Designing a minibinder against DsrE

The target is the sulfur reduction protein DsrE from Desulfonatronum sp. SC1: MNVAYVFSTQNSHYILSNMILPQLKQGGHGLTVVGMFFFVDNTFMLVKGNDIGERLTKISQETGILIMACDKWAFVRKINDDLVAAARLGCFPDLHAALKDVALSQVITL

The starting binder has 75 residues: SRLTPEEATERAIEALERAIESGEIPEIDLDEIREILRQSLLLTPRVTYIQAVGDKLVIITIDAEAGTVTRRIAN

The two are predicted to dock like this:
């Protein structure tokens, strides 16, 4: 089953850091993650030097998971030029276009 | 899917409201998640919302085509 994550709330950091990332690294996540979209202040997780963003860069390089930061929020927060290597800037239409050929089973938002 | 984004969003919100009213899921500020839900439904008619409550995860799956909401608890 192919899934995409949308990280839009205050709970996103805890769940991603302590549950999703460990499960992707050790195996046993159980779903195929094809993309992650970082919205609102969750874009701060993708600033260069952030532990979560650096871990995601390694995973994305190994697996091809799309890592996208909301471009409007990154710009408003003035981090648009300071994102980790795997992060791409985009909006929801860019996310849709990037995933258009993937058979998504669900979107998981948190 | 043949469901329009607006129809999918309306179905999802109605299903969530019913589930909140019945006590199946906790109260959620639906106005806060409406836009994210709408955008997510553009990608797929099935959206899962995960909420941390204490040391547990409340996992809410919305099927906009069926107009259904299911809940699962995980530790």
């Amino acid at each position: 089953m192919n899934v995409a994550y949308v990280f839009s709330t205050q709970n996103s950091h805890y769940i991603l850091s302590n549950m999703i990332l460990p499960q992707l690294k050790q195996g046993g996540h159980g779903l195929t993650v094809v993309g992650m979209f970082f919205f609102v202040d969750n874009t701060f997780m993708l600033v260069k030097g952030n532990d979560i963003g650096e871990r995601l860069t390694k995973i994305s390089q190994e697996t091809g998971i799309l890592i996208m930061a909301c471009d409007k929020w990154a710009f408003v927060r003035k981090i648009n030029d300071d994102l980790v290597a795997a992060a791409r800037l985009g909006c929801f239409p860019d996310l849709h276009a990037a995933l258009k050929d993937v058979a998504l089973s669900q979107v998981i938002t948190l | 899917s043949r469901l329009t984004p607006e129809e999918a969003t309306e179905r999802a919100i109605e299903a969530l409201e019913r589930a909140i009213e019945s006590g199946e899921i906790p109260e959620i500020d639906l106005d806060e998640i409406r836009e994210i839900l709408r955008q997510s439904l553009l990608l797929t008619p099935r959206v899962t919302y995960i909420q941390a409550v204490g040391d547990k995860l409340v996992i809410i799956t919305i099927d906009a085509e069926a107009g259904t909401v299911t809940r699962r608890i995980a530790n």

The site centers on the target's strand from Gln106 to Leu110. The binder's first strand pairs with it through backbone hydrogen bonds to Val107 and Thr109, while the binder's second helix lies against a largely nonpolar patch that includes the target's Phe39, Phe92, Leu95 and His96. The binder's second strand reaches the target's Ile15 and Met19.

All structures and binding effects here come from computation rather than measurement. Each trial makes one or more replacements in the incumbent, the best binder so far, and is judged against it.

1. Q: What does Ala52→Met do in the binder's first strand? A: It is predicted to improve binding. Alanine only grazes the target's Asn11, whereas methionine packs against both Asn11 and Ile15. The longer, flexible side chain probably covers helix surface that a methyl group cannot reach. This design becomes the incumbent.

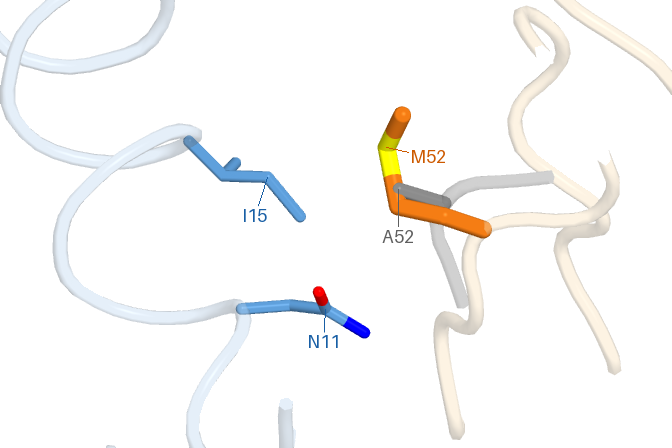
Ala52→Met beside the target's Asn11 and Ile15, with the old side chain in gray, the new one in orange and target residues in blue. In every panel, a dashed line is a polar contact in that particular model; a bond that most other predictions lack is treated as absent in the text.

2. Q: How does Val47→Glu fare in the same strand? A: It is predicted to be severely damaging, and is discarded. Valine makes only glancing contact with the target's Val107 and Thr109, yet with glutamate the binder can no longer be placed confidently. Those contacts hardly explain the loss; perhaps the strand needs a nonpolar residue here to hold its shape.

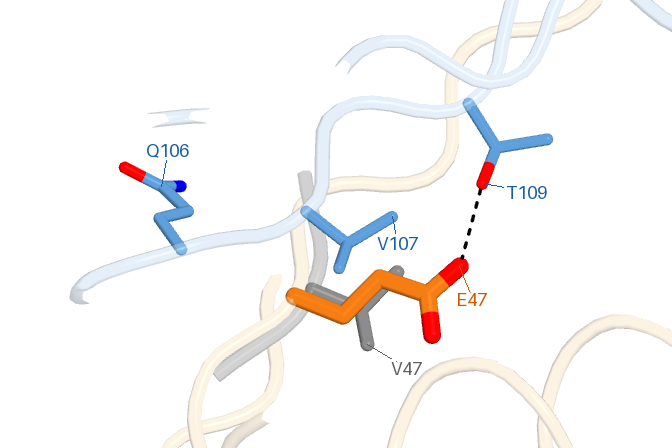
Val47→Glu near the target's Gln106, Val107 and Thr109.

3. Q: What if Thr48→Phe, Tyr49→Phe and Ile50→Leu are made together? A: The design scores below the incumbent, which stays. Its position on the target is uncertain, so no new contacts can be described. In the incumbent, this stretch pairs with the target's strand and packs on Ile108 and Thr109. Phenylalanine cannot reproduce the side-chain hydrogen bonding of the binder's Thr48, whose partner is the target's Gln106, but no single replacement can be blamed.

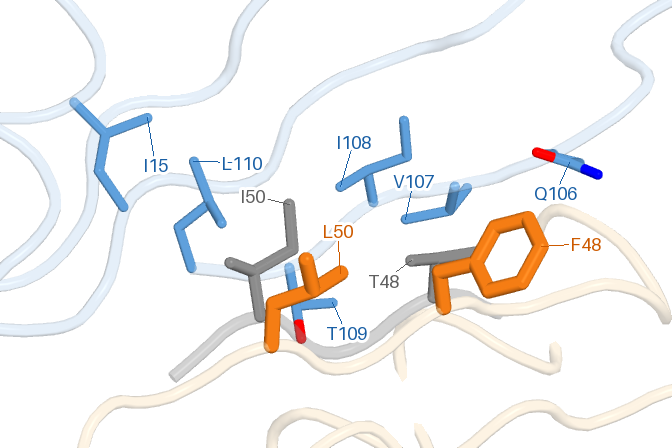
Thr48→Phe and Ile50→Leu along the target's strand from Gln106 to Leu110.

4. Q: What comes of Leu43→Ile in the second helix? A: It is predicted to impair binding, so leucine remains. Both isomers pack against the target's Leu95, His96 and Val107, and the contacts therefore offer no explanation. Isoleucine branches next to the backbone, which may suit the helix or this patch less well.

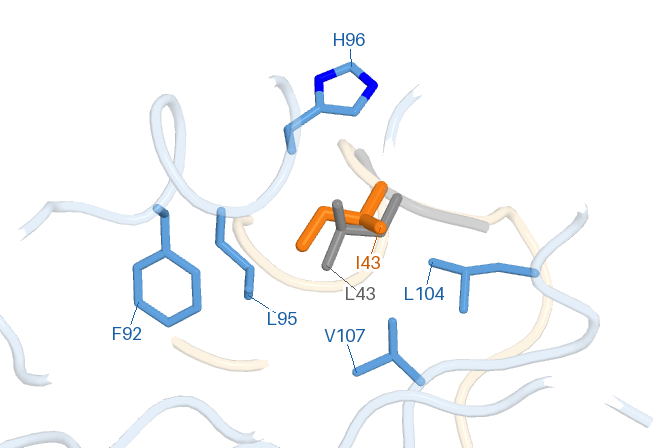
Leu43→Ile among the target's Leu95, His96 and Val107.

5. Q: And when Leu43→Ile is joined by Arg46→Glu and Met52→Ala? A: The combination scores far below the incumbent and is dropped. No reliable binding arrangement emerges. It repeats the replacement of trial 4, undoes the methionine that covers the target's Asn11 and Ile15, and reverses a charge beside the target's Gln106. The first two are already unfavorable in single comparisons, so the glutamate's share is unknown.

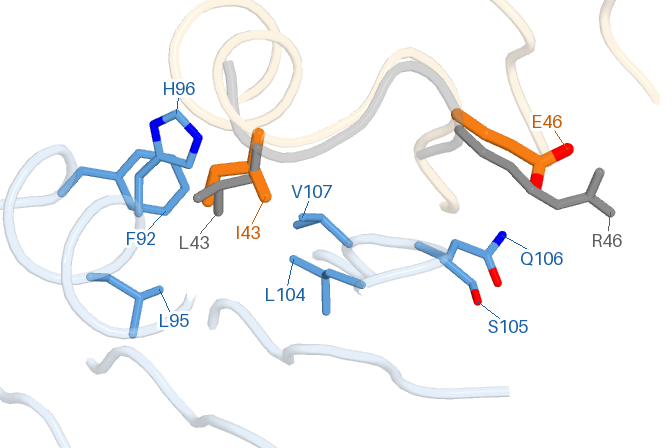
Leu43→Ile and Arg46→Glu near the target's Leu95, His96, Gln106 and Val107.

6. Q: What is the effect of Ser40→Phe in the second helix? A: It is predicted to be deleterious, and serine stays. Serine rests against the target's Val107; the ring instead meets Val6, Phe92 and Thr109. Meanwhile the binder's Ile36 loses its packing on the target's Ser8 and Thr109. The ring seems to crowd its neighbor, so reaching new partners need not mean a better fit.

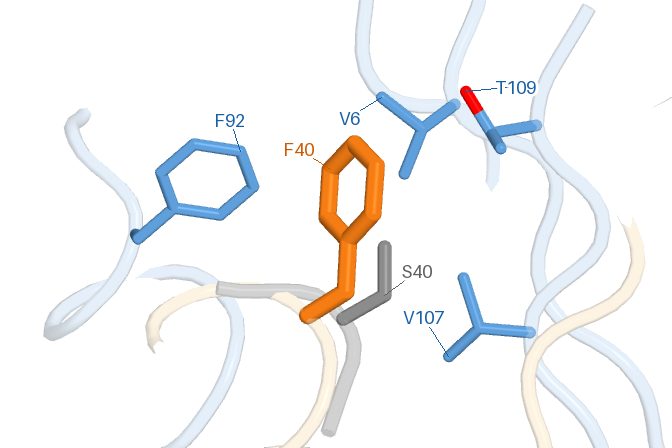
Ser40→Phe with the target's Val6, Phe92, Val107 and Thr109.

7. Q: How do Ile36→Leu, Leu43→Ile and Thr44→Leu fare as a set? A: They are predicted to impair binding greatly, and none is kept. The modelled docking becomes unreliable. In the incumbent, Ile36 packs on the target's Ser8, Phe39, Phe92 and Thr109, while Thr44, in the loop after the helix, lies on the target's Gln106 and Val107. The loss exceeds that of Leu43→Ile alone, suggesting that one or both new leucines add to it.

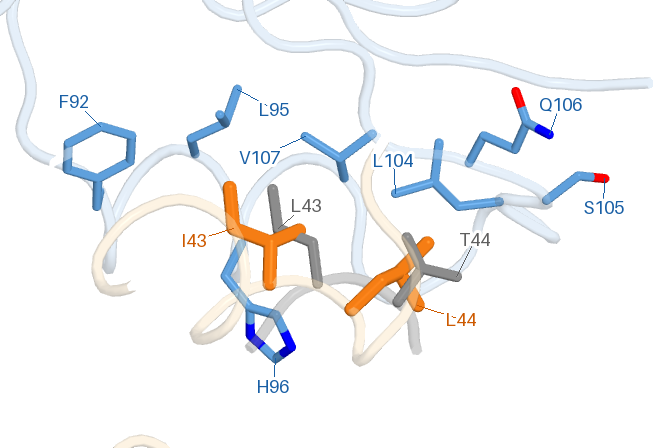
Leu43→Ile and Thr44→Leu near the target's Leu95, His96, Gln106 and Val107.

8. Q: What happens with Arg46→Asn in the first strand? A: It is predicted to be neutral, leaving the incumbent in place. Asparagine gives up packing on the target's Gln106 but retains the backbone hydrogen bond to Val107. Elsewhere, the binder's Gln51 meets the target's Thr9, while Ile36, Thr48 and Tyr49 of the binder shed some packing. The backbone at position 46 apparently matters more than the arginine side chain.

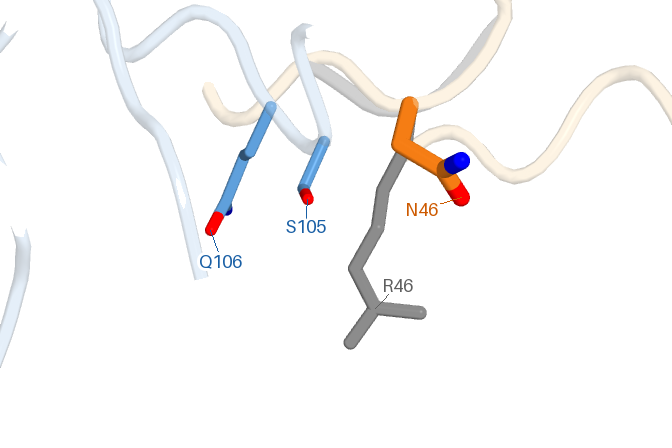
Arg46→Asn beside the target's Ser105 and Gln106.

9. Q: What about Val47→Thr? A: It scores below the incumbent and is set aside. Threonine has nearly the shape of valine, with a hydroxyl in place of a methyl, yet the model cannot settle on how the binder sits. Since valine scarcely meets the target's Val107 and Thr109, this result and the glutamate's suggest a need for nonpolar character, possibly within the binder's own fold.

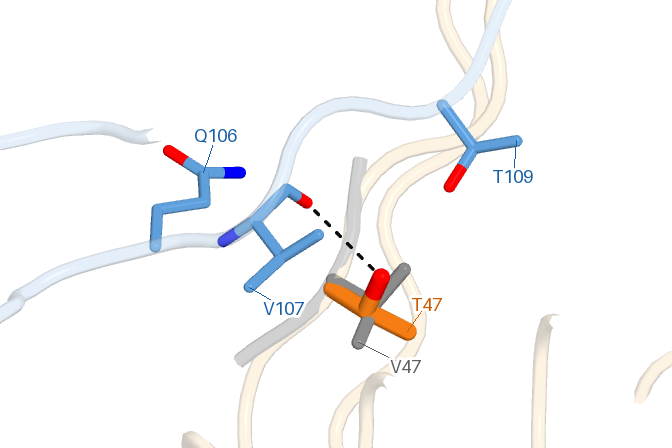
Val47→Thr near the target's Gln106, Val107 and Thr109.

10. Q: What follows from combining Leu42→Phe, Arg46→Tyr and Ile50→Phe? A: The set is predicted to be tolerated, with no clear gain, and the incumbent stands. Phe42 packs on the target's His96, which leucine only brushes, and Tyr46 preserves the arginine's contacts. Phe50 keeps the strand pairing and spreads from the target's Ile108 to Ile15 and Leu110. The binder's Gln39 gains hydrogen bonds to His96, but its Leu43 leaves the target's Leu95 and its Leu57 leaves Ile15. Gains and losses may cancel.

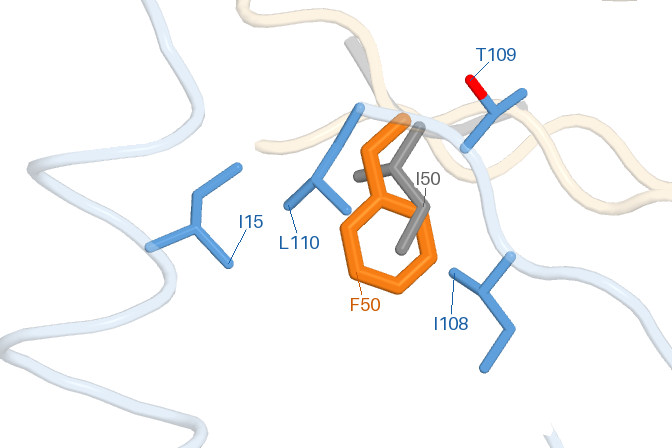
Ile50→Phe among the target's Ile15, Ile108, Thr109 and Leu110.

11. Q: What does Tyr49→Arg do in the first strand? A: It is predicted to be highly advantageous. Tyrosine simply packs on the target's Thr109; arginine both packs there and forms a hydrogen bond, as suits a long side chain with a polar tip. The binder's Thr44 also gains hydrogen bonds to the backbone of the target's Leu104 and Ser105, while its Ile36 withdraws from Ser8, Phe39 and Phe92. The benefit may thus reflect a wider resettling as well as the local bond. This is the new incumbent.

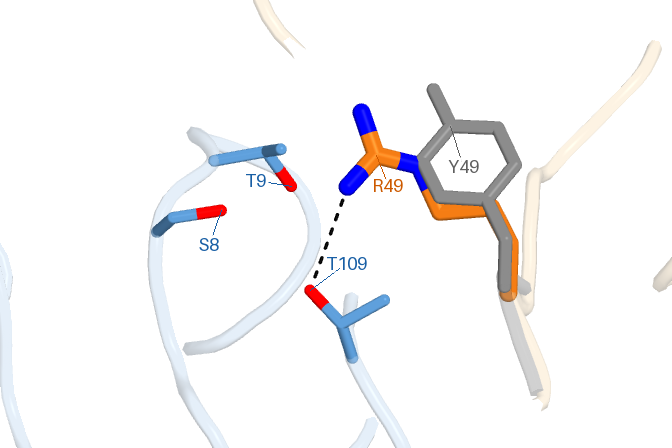
Tyr49→Arg with the target's Ser8, Thr9 and Thr109.

12. Q: How does Leu43→Val compare? A: It is predicted to be damaging, and leucine is retained. In this incumbent, leucine touches the target's His96, Leu104 and Val107, but the shorter valine keeps only His96. New packing by the binder's Ile36 on the target's Phe92, and by its Gln39 on Pro93, does not compensate. Taken with isoleucine, this suggests that the position prefers leucine's shape, branched farther from the backbone.

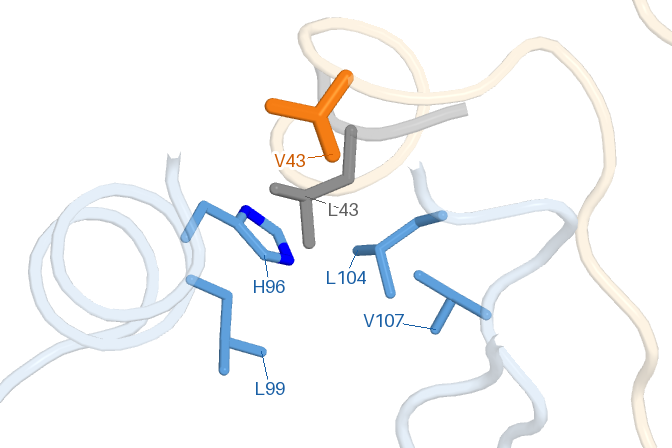
Leu43→Val near the target's His96, Leu104 and Val107.

13. Q: What results from Ser40→Thr? A: It scores about level with the incumbent and is not adopted. Threonine packs on the target's Val107 just as serine does. The binder's Ile36 picks up the target's Val6, while a few contacts disappear, including the hydrogen bond from the binder's Thr44 to Leu104. There appears to be room for an extra methyl here, though not for the ring of trial 6.

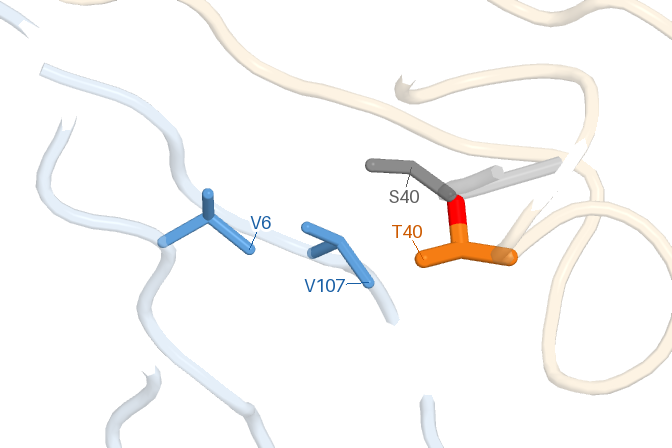
Ser40→Thr beside the target's Val6 and Val107.

14. Q: Where do Ile36→Glu, Arg49→Ser and Leu57→Phe lead together? A: They are predicted to be strongly deleterious, so the incumbent holds. Glu36 extends beyond the isoleucine's contact with the target's Thr109, packing on Val6 and Ser8 and hydrogen bonding to Ser8 and Thr109. Ser49 still hydrogen bonds to Thr109 but no longer packs on it. Phe57, in the second strand, only skims the target's Ile15, where leucine covers Ile15 and Met19. The new hydrogen bonds may not repay lost packing and a partly buried charge, although the individual effects cannot be separated.

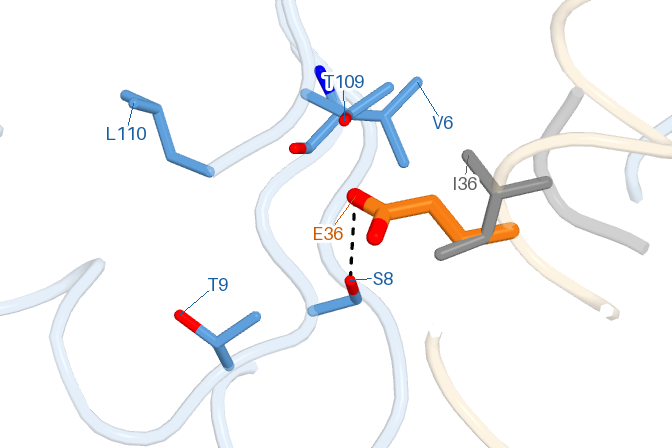
Ile36→Glu with the target's Val6, Ser8 and Thr109.

15. Q: What is the effect of Glu32→Met, Gln39→His and Ile50→Val together? A: The set is predicted to be beneficial. In the second helix, Met32 packs on the target's Phe39 and Val40, whereas glutamate barely reaches Ser8 and Thr9. The binder's His39 stays on the target's Phe92 but lacks the glutamine's hydrogen bonds to His96. Val50 maintains the strand pairing and trades the target's Ile108 for Leu110. Among other shifts, the binder's Arg49 gains a hydrogen bond to Ser8, and its Ile36 and Leu43 regain the target's Phe39 and Leu95, respectively. Better nonpolar coverage is a plausible cause, but the credit belongs to the set, and all three enter the incumbent.

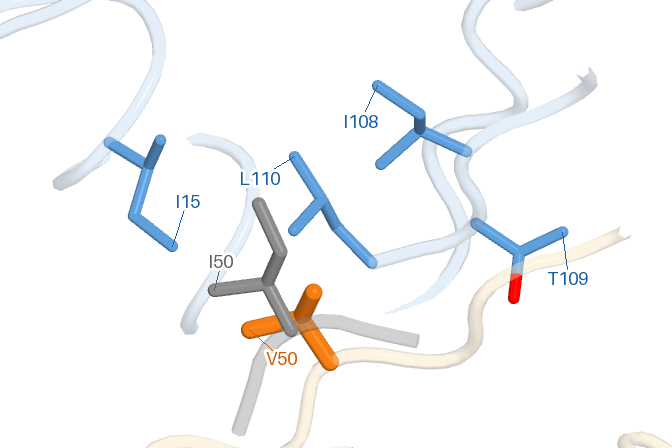
Ile50→Val near the target's Ile108, Thr109 and Leu110.

16. Q: What happens on making Met32→Gly? A: The design scores below the incumbent, so methionine stays. Packing on the target's Phe39 and Val40 vanishes, and glycine makes no lasting contact. Other contacts rearrange, with the binder's Arg49 losing its hydrogen bond to Thr109. This supports a role for methionine's packing, though glycine may also loosen the helix.

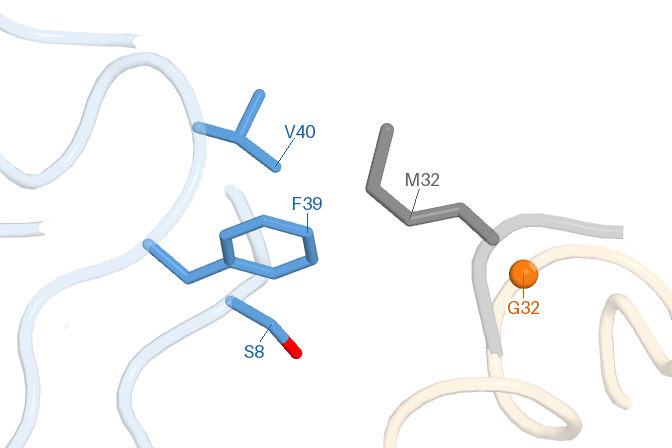
Met32→Gly near the target's Ser8, Phe39 and Val40.

17. Q: How do Val47→Trp, Thr48→His and Met52→Phe fare together? A: They are predicted to impair binding severely, and are rejected. No trustworthy complex is obtained. In the incumbent, Thr48 hydrogen bonds to the target's Gln106 and pairs with Val107 and Thr109, while Met52 packs on Asn11 and Ile15 and has a backbone-mediated hydrogen bond with Asn11. Three bulky rings may disturb this strand, but their separate contributions are unknown.

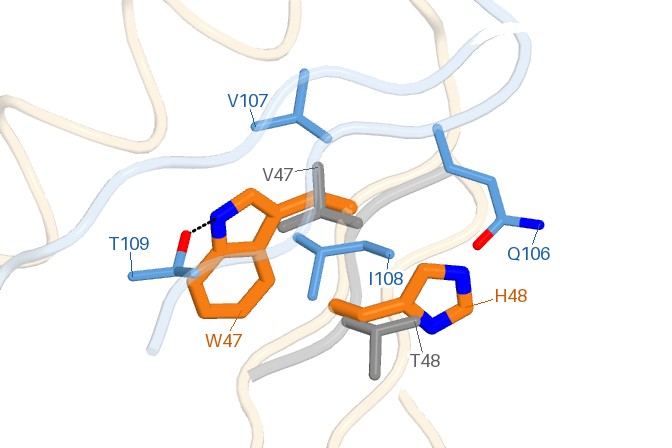
Val47→Trp and Thr48→His along the target's Gln106, Val107, Ile108 and Thr109.

The best design overall is that of trial 15, which carries Glu32→Met, Gln39→His, Tyr49→Arg, Ile50→Val and Ala52→Met. It scores far above the starting binder, and its interface is predicted with confidence: SRLTPEEATERAIEALERAIESGEIPEIDLDMIREILRHSLLLTPRVTRVQMVGDKLVIITIDAEAGTVTRRIAN

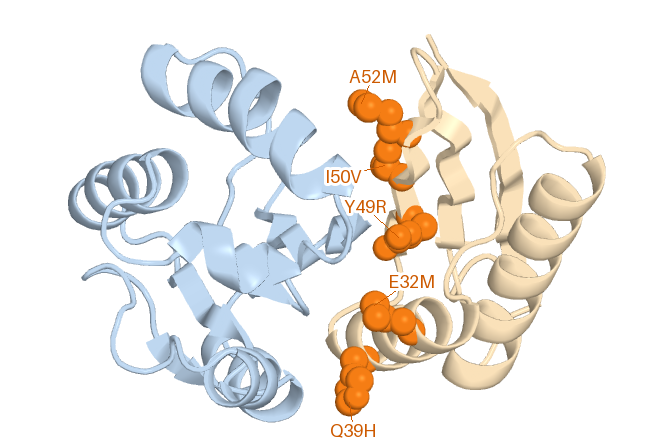
The final complex, with the target in pale blue, the binder in pale orange and side chains that differ from the start as orange spheres.

For this target, the predictions favor a binder strand whose backbone, at positions 46, 48 and 50, pairs with the target's Val107 and Thr109. Along that strand they favor arginine at 49, which combines packing with hydrogen bonds to the target's Ser8 and Thr109, and methionine at 52 to cover Asn11 and Ile15. Valine is preferred at 47. Threonine at 48 supplies a hydrogen bond to the target's Gln106, though it is never varied alone. Positions 46 and 50 appear more accommodating.

On the binder's helix, the predictions favor leucine at 43 against the target's Leu95, His96 and Val107, a small serine or threonine at 40, and methionine at 32 against Phe39 and Val40. The binder's Ile36, His39 and loop residue Thr44 complete this face, with less direct evidence for each. They argue against polar residues at 47, isoleucine or valine at 43, a bulky ring at 40 and glycine at 32.